# Interface edits in a minibinder designed against a Bacillales phosphoesterase

The target was a phosphoesterase from Bacillales, possibly a single domain of the full protein. Its site combined one face of a helix, neighbouring strands and several loops.

Target sequence: MGILIMSDSHGLVREVSQVVNRHHVEKILHCGDFCVDHKREPFSNMTLVRGNCDSTQEVPTEQETKWRDLHILQTHGHLFGVKGSLLRLHYRAEEVGANVVVFGHSHVPVCGVERDILFLNPGSLQMPRGFHVPTYALLEETGTSPTETYISVAFYDHAGNPVPQLGGNYSVRRPMRSS

Starting 64-residue binder: DDEERFRRFYRRQFGKQIKQIARRFRENGSFSPEDFEELREIMKDNGFTEEEIEEFLREFREAR

Folding the sequences together gives this model.
Amino acid sequence: MGILIMSDSHGLVREVSQVVNRHHVEKILHCGDFCVDHKREPFSNMTLVRGNCDSTQEVPTEQETKWRDLHILQTHGHLFGVKGSLLRLHYRAEEVGANVVVFGHSHVPVCGVERDILFLNPGSLQMPRGFHVPTYALLEETGTSPTETYISVAFYDHAGNPVPQLGGNYSVRRPMRSS
Amino acid sequence: DDEERFRRFYRRQFGKQIKQIARRFRENGSFSPEDFEELREIMKDNGFTEEEIEEFLREFREAR
Repeated sequence: MGILIMSDSHGLVREVSQVVNRHHVEKILHCGDFCVDHKREPFSNMTLVRGNCDSTQEVPTEQETKWRDLHILQTHGHLFGVKGSLLRLHYRAEEVGANVVVFGHSHVPVCGVERDILFLNPGSLQMPRGFHVPTYALLEETGTSPTETYISVAFYDHAGNPVPQLGGNYSVRRPMRSS
Repeated sequence: DDEERFRRFYRRQFGKQIKQIARRFRENGSFSPEDFEELREIMKDNGFTEEEIEEFLREFREAR
């Protein structure tokens, strides 16, 4: 059982509910640009961060989730320049002691490890034009060693079909006790 | 330098995933002129130079 990660749903509600109802997970993280009332289901059951189109001040711009052997930094990314470089986001992750960073904003799936931190952008659930596939991700902890946490990430399209070209299996450093 | 390191990391992630998606379209369909335009715009929006964009697009210009 794992964590469902999605982003940039831009006003979609029914489609988001379909994704949520398809999976049995312990947590649901949304990386911003939900662009609807955050108190509306299914968003009311998620850990949310505020994106570009989200005007509410009740949703923070960052969240941290400590779950099993993961310390997850969650942000939309628009305040960190994530279209082109993840450097500022990396510095923030180091600052808080995160071993996973989840973000959005670019609508481009990203899933890879750099300096022992997993960077994960689940893509966008927004209806595509052209070759884009609307996506979300499922993250699971698959094991540990004394120094590492092992993670699997699976991507799915909006209909719940696997997208095996994305995601994979990763190793990250064990979470820090203090940042 | 860290700035260059993380820019390369991002470009590798972006490029790998986009190439895999584009290859899938070539195998099962055609990559339209509209698809090329969209890919170009996404790459520009994500900090790629014109030279980098043209390099990536060469692989897709062999599509039907």

All structures and effects on binding were computed rather than measured. Each trial edited the parent, meaning the best design up to that point, and every edited residue belongs to the binder.

## Trial 1

The first trial made F9→H + I42→V. F9, in binder helix 1, had rested against target L86, G112, V113, E114 and F119, while I42, in helix 2, met target F131 and H132. The model indicated a greatly weakened interface, and the parent was kept. The variant could not be placed reliably, so its contacts were unknown. A polar histidine may suit the largely hydrophobic surroundings of position 9 poorly, although the edits were not separated.

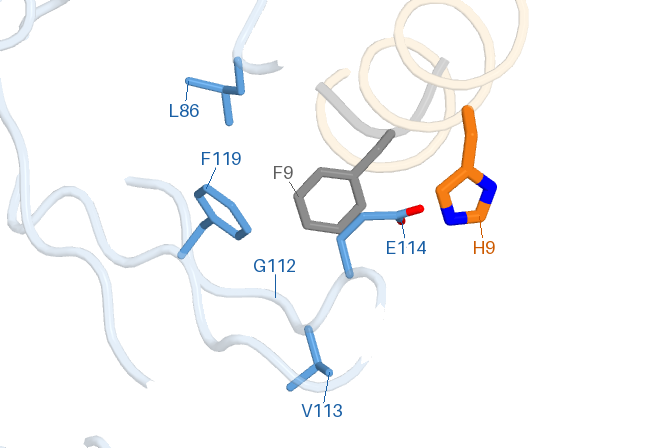
F9→H is shown with target L86, G112, V113, E114 and F119, with the old side chain in gray, the new one in orange and target residues in blue. Here and below, any dashes link polar atoms that lie close in one sampled model; the text follows the consensus of the predictions, so the two can differ.

## Trial 2

D2→V + N46→R replaced an aspartate that hydrogen-bonded to target Y91 and formed a salt bridge with target R115, and an asparagine lying against target K83. Predicted affinity stood below that of the parent, and both edits were dropped. No dependable binding geometry emerged. Either removing the charge partner of target R115 or bringing a positive charge near target K83 could have been responsible.

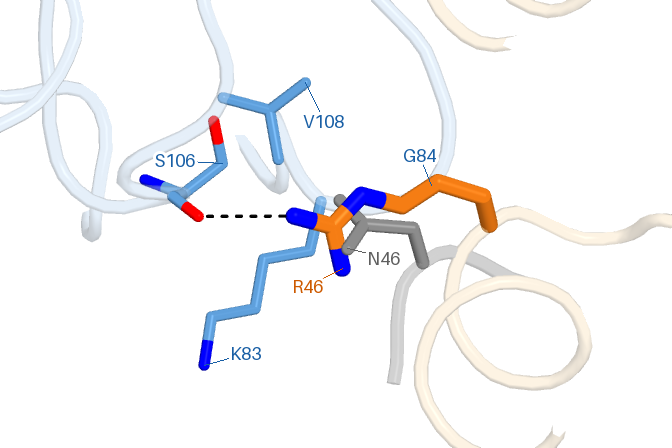
N46→R is shown beside target K83, G84, S106 and V108.

## Trial 3

Before Y10→L + D45→A, the tyrosine contacted target G84, L86 and V110, and the aspartate only grazed target K83. The variant was annotated as a probably worse binder and set aside. L10 met target S85 and L86 but no longer V110, and A45 stayed peripheral. Binder Q17 gained a hydrogen bond to the backbone of target P109, which may not have compensated for the missing ring or negative charge.

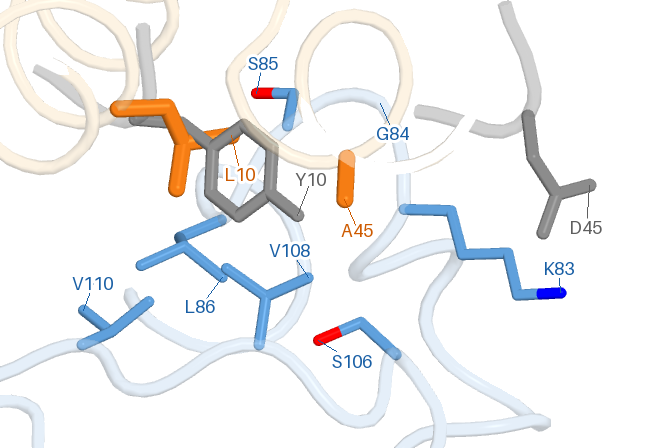
Y10→L + D45→A is shown with target K83, G84, S85, L86 and V110.

## Trial 4

Q17→Y changed a helix 1 glutamine that lay against target P109 and L166. According to the model, the edit strengthened the interface, and it was carried forward. Y17 contacted target V108, P109 and H132 and hydrogen-bonded to the histidine, while binder Q20 gained contact with target V163. Tyrosine probably suited these loops by offering both a broad nonpolar face and a polar tip.

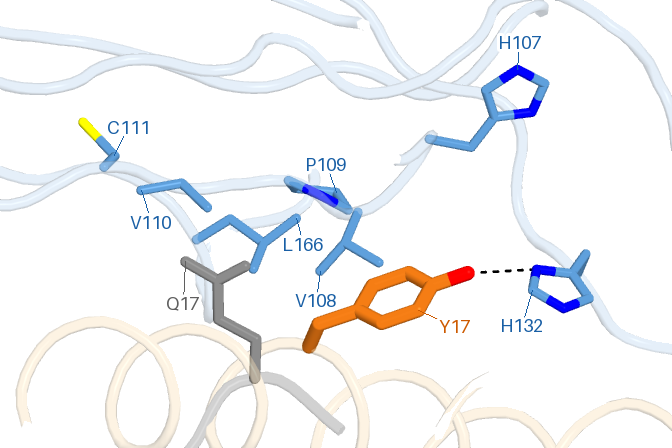
Q17→Y is shown among target V108, P109, H132 and L166.

## Trial 5

Q20→V + D35→W altered a glutamine contacting target V163 and Q165 and a helix 2 aspartate at the fringe of target G130 and F131. Computed affinity stood above that of the parent, and both edits were retained.

V20 kept the glutamine's partners and added target L166, while W35 settled against target F131. Binder Q13 gained a hydrogen bond to the backbone of target C111, although the losses included the bond from binder Y17 to target H132. Better coverage of nonpolar loop residues was the likely benefit, from either edit or both.

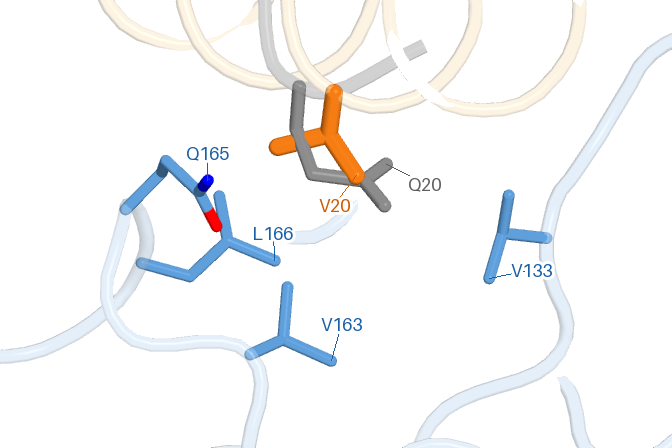
Q20→V is shown with target V133, V163, Q165 and L166.

## Trial 6

F6→W + Y17→T changed two aromatic residues of helix 1. F6 had contacted target L86, L87, H90, E114 and F119. Y17 had met target V108, P109 and H132 and hydrogen-bonded to the backbone of target V133. The prediction marked the pair as probably neutral, and the parent remained.

W6 kept the phenylalanine's partners and added target R115. T17 contacted target V108, P109 and L166 and bonded to the P109 backbone. Each replacement may have been an adequate substitute, or a gain at one position may have masked a loss at the other.

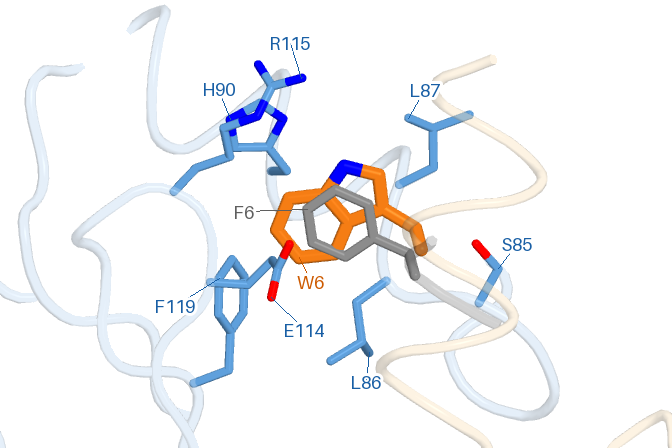
F6→W is shown with target L86, L87, H90, E114, R115 and F119.

## Trial 7

R5→Y + R24→W replaced two helix 1 arginines. R5 had formed a salt bridge with target E114, close to the like charge of target R115, and R24 had touched target V133 and paired with target D157. The model reported a weaker interface, and the edits were discarded. Y5 leaned on target R115, whereas W24 found no lasting partner. The rings apparently did not make up for the lost salt bridges, though each edit's share was unresolved.

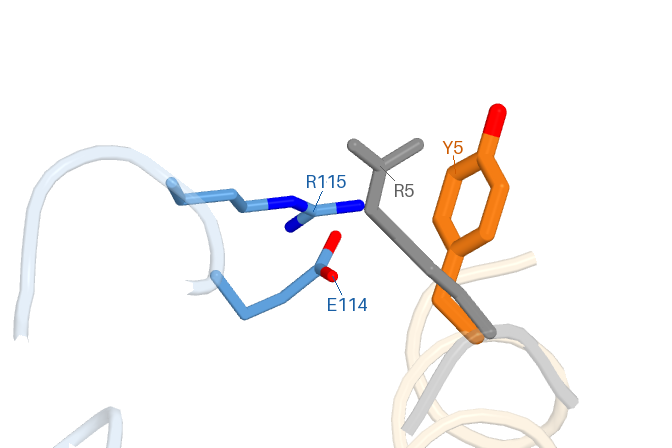
R5→Y is shown beside target E114 and R115.

## Trial 8

R23→K exchanged a helix 1 arginine that only brushed target Q165. Predicted affinity stood about level with that of the parent, which was kept. K23 was just as marginal, and contacts gained elsewhere, including a salt bridge from binder R12 to target E114, brought no evident benefit. Swapping one positive side chain for another at the rim probably mattered little.

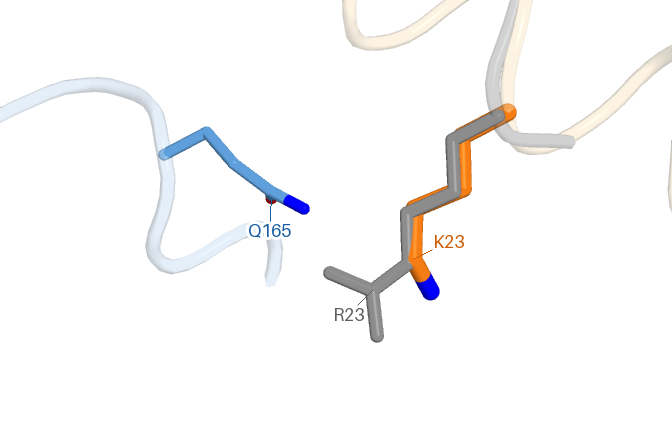
R23→K is shown beside target Q165.

## Trial 9

Before I21→L + I42→R, both isoleucines rested on target F131, and I21 also touched target H132. The variant was predicted to be a better binder and became the parent.

L21 now contacted target H132 and V133, while R42 lay against target H132 and hydrogen-bonded to it and to the F131 backbone. Binder E38 also gained a bond to that backbone, and binder F25 and E34 made new contacts with the same loop. A polar network around the loop plausibly explained the gain, but neither edit was tested alone.

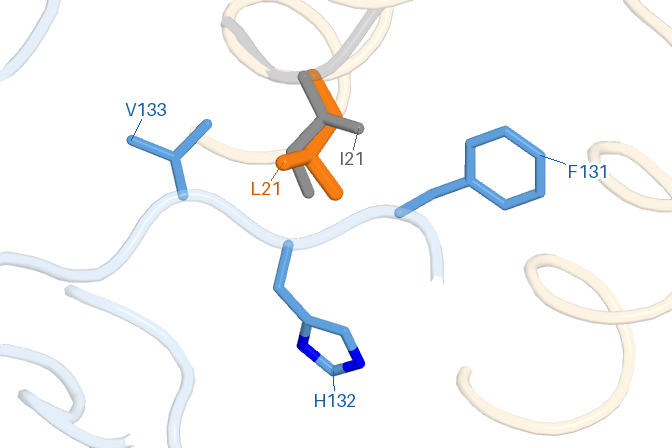
I21→L is shown with target F131, H132 and V133.

## Trial 10

R24→E + W35→V changed residues that contacted target V133 and F131, respectively. In the model the pair weakened the interface, and it was not adopted. Both replacements kept those partners, but binder R42 lost its hydrogen bond to target H132, and binder F25 and E34 lost contacts with that loop. The smaller valine may have supported the loop less well, or glutamate may have been unfavorable near target D157.

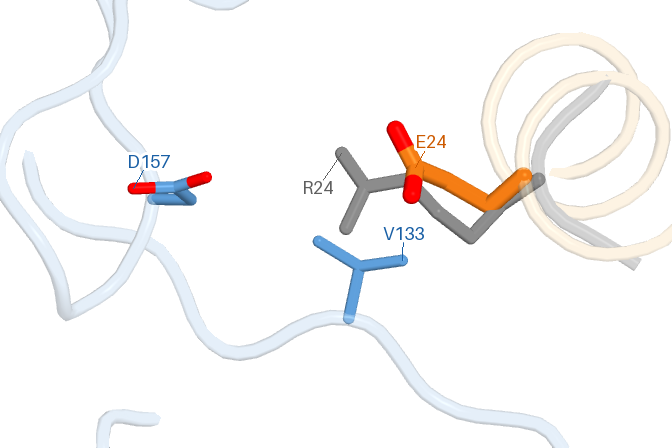
R24→E is shown with target V133 and D157.

## Trial 11

E38→D + D45→A altered two acidic residues of helix 2. E38 had lain against target F131 and hydrogen-bonded to its backbone and to target H132, while D45 formed a salt bridge with target K83 in this parent. Modelled affinity fell below that of the parent, which stayed in place. D38 still touched target F131 but without the hydrogen bonds, and A45 scarcely reached target K83. Either loss of polar interactions could have contributed.

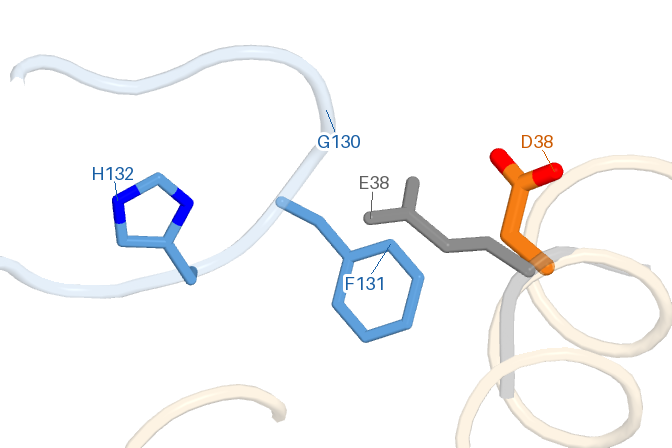
E38→D is shown with target G130, F131 and H132.

## Trial 12

F9→I + V20→Y replaced the ring seated among target L86, G112, V113, E114 and F119 and the valine contacting target V163, Q165 and L166. The result was annotated as a probably worse binder and was not kept. I9 retained only target E114. Y20 exchanged target L166 for V133, and binder R42 disengaged from target H132. Isoleucine probably could not span the surface that phenylalanine had covered, although the bulkier residue at 20 may also have disturbed the loops.

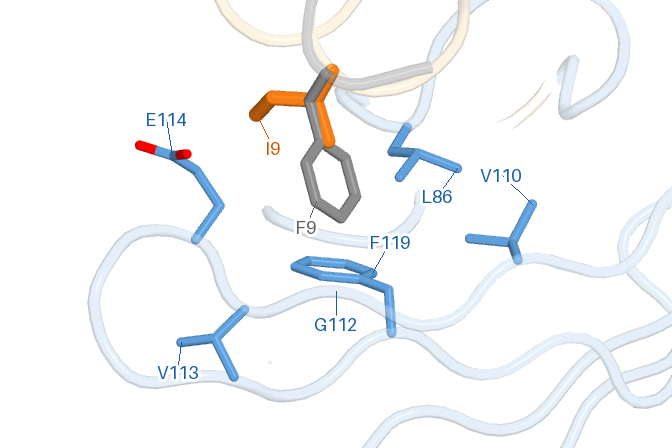
F9→I is shown with target L86, G112, V113, E114 and F119.

## Trial 13

F6→R + R23→K changed the phenylalanine contacting target L86, L87, H90, E114 and F119, along with the rim arginine near target Q165. The model indicated a much weaker interface, and the parent was retained. R6 contacted only target L87, and neighbouring binder F9 lost target V113 and F119. Because R23→K alone had appeared neutral in an earlier parent, the likelier cause was a charged side chain replacing a ring in a largely hydrophobic patch.

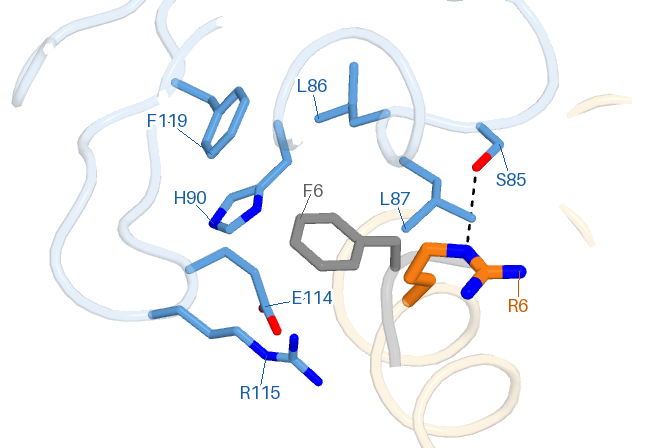
F6→R is shown with target L86, L87, H90, E114 and F119.

## Trial 14

E38→S + N46→L replaced the glutamate bonded to target F131 and H132 and an asparagine that now only skimmed target K83, G84, S106 and V108. Expected affinity stood below that of the parent, so neither edit was kept. L46 made closer contact with target K83 and V108. S38 touched target F131 without hydrogen bonding, and binder R42 lost its bond to that residue's backbone. Damage to the polar network may have outweighed any benefit from the leucine.

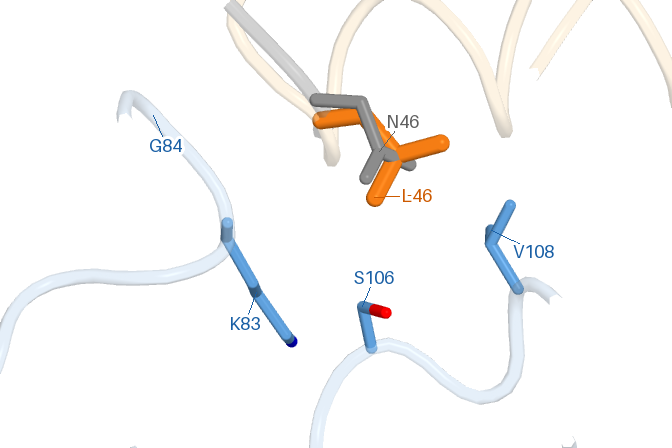
N46→L is shown with target K83, G84, S106 and V108.

## Trial 15

R7→Y + E38→Q altered a helix 1 arginine at the edge of target G84 and S85, and the glutamate bonded to target F131 and H132. The prediction marked the variant as a probably worse binder, and it was dropped. Y7 remained peripheral. Q38 touched target F131 but lacked the hydrogen bonds, and binder R42 again lost its backbone bond. Since glutamine is close to glutamate in size, the negative charge may have mattered, perhaps by positioning R42.

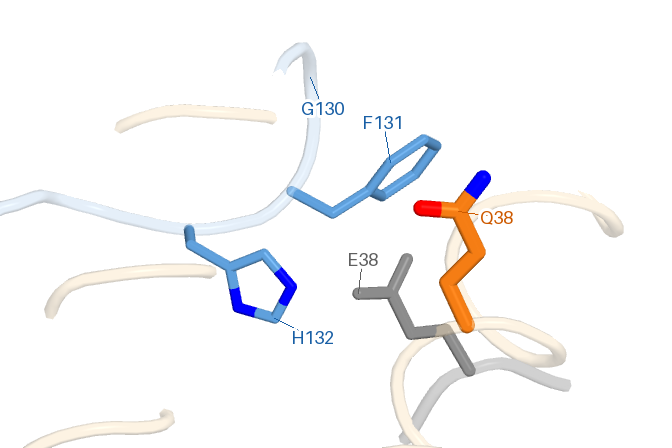
E38→Q is shown with target G130, F131 and H132.

## Trial 16

R23→Q + N46→L changed two residues with only glancing contacts, the first with target Q165 and the second with target K83, G84, S106 and V108. The modelled interface weakened, and the parent was kept. Q23 hydrogen-bonded to target Q165, while L46 stayed marginal. Farther away, binder F25 lost target F131 and H132, and binder F9 traded target V113 for V110. Contacts at the edited positions did not explain the result.

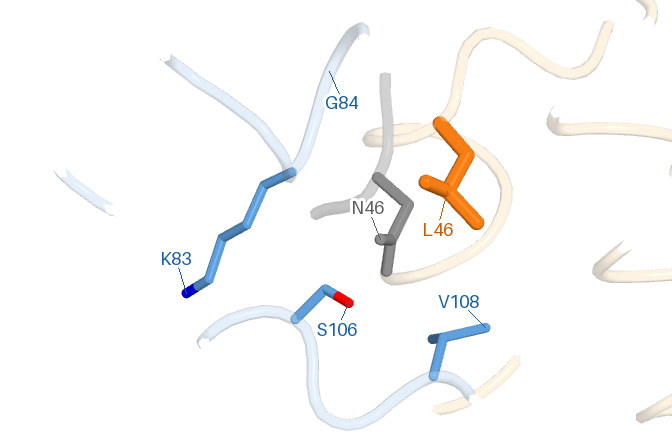
N46→L is shown beside target K83, G84, S106 and V108.

## Trial 17

F9→V + Q13→I replaced the ring spanning target L86, G112, V113, E114 and F119, and a glutamine that touched target V110 and hydrogen-bonded to the backbone of target C111. Predicted affinity stood far below that of the parent, and the edits were discarded. V9 reached only target E114. I13 kept target V110, but its side chain could not form a hydrogen bond. Losing nonpolar coverage and a polar anchor together probably loosened helix 1 from the target's strands.

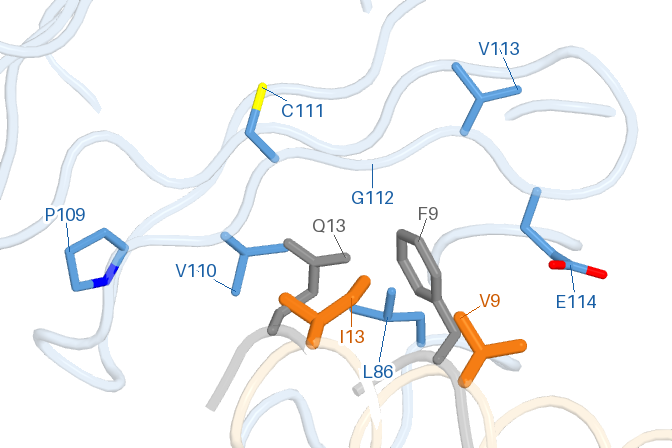
F9→V + Q13→I is shown with target L86, V110, C111, G112, V113 and E114.

## Trial 18

E38→D alone shortened the glutamate that hydrogen-bonded to target H132 and the F131 backbone. The variant was annotated as a probably worse binder, and the parent remained. D38 hardly reached target G130 and F131, and binder F25 and E34 lost their contacts with the loop. With the charge unchanged, the result suggested that glutamate's extra methylene supplied the reach needed for those bonds.

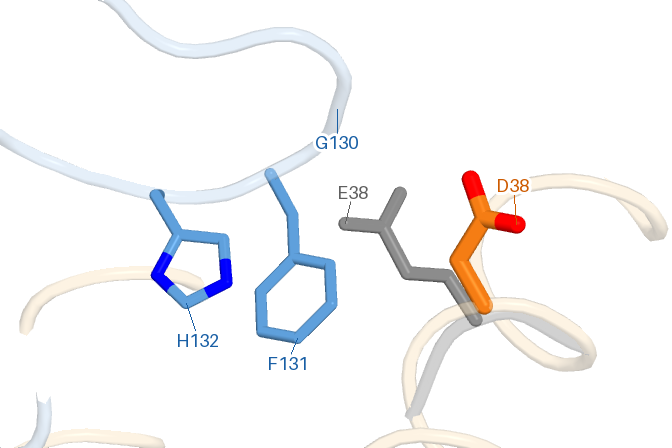
E38→D is shown beside target G130, F131 and H132.

## Final design

The best design came from trial 9 and carried Q17→Y + Q20→V + I21→L + D35→W + I42→R. It was predicted to bind far better than the starting design, and its interface was modelled with confidence.

Final sequence: DDEERFRRFYRRQFGKYIKVLARRFRENGSFSPEWFEELRERMKDNGFTEEEIEEFLREFREAR

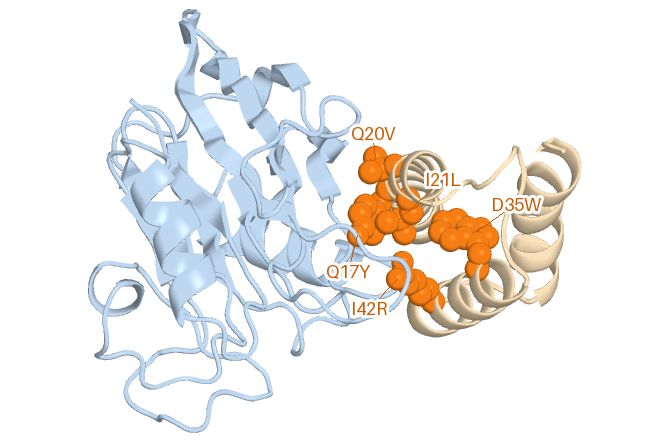
The whole final complex is shown with the target in pale blue, the binder in pale orange and side chains that differ from the start as orange spheres.

## What the predictions favor

On binder helix 1, the predictions favored aromatic rings at positions 6 and 9, against the hydrophobic patch around target L86 and F119. Tryptophan appeared tolerable at 6 in a paired edit. Binder Y10 and Q13 extended the interface over target V110 and the C111 backbone, and binder R5 paired with target E114. Toward the loops, tyrosine at 17, beside target P109, was the only improvement isolated by a single edit. Valine at 20 and leucine at 21 each arrived in a favorable pair.

On helix 2, the preferred design surrounded target F131 and H132 with a large ring at 35 and long hydrogen-bonding side chains, glutamate at 38 and arginine at 42. Binder D45 supplied a counter-charge for target K83.

The clearest things to avoid were a shorter side chain at binder position 38 and arginine at 6. Paired edits also argued against histidine or branched aliphatic residues at 9, neutral residues at 38, and giving up the charges at 2, 5, 24 and 45. New contacts at rim positions 23 and 46 came with no predicted gain.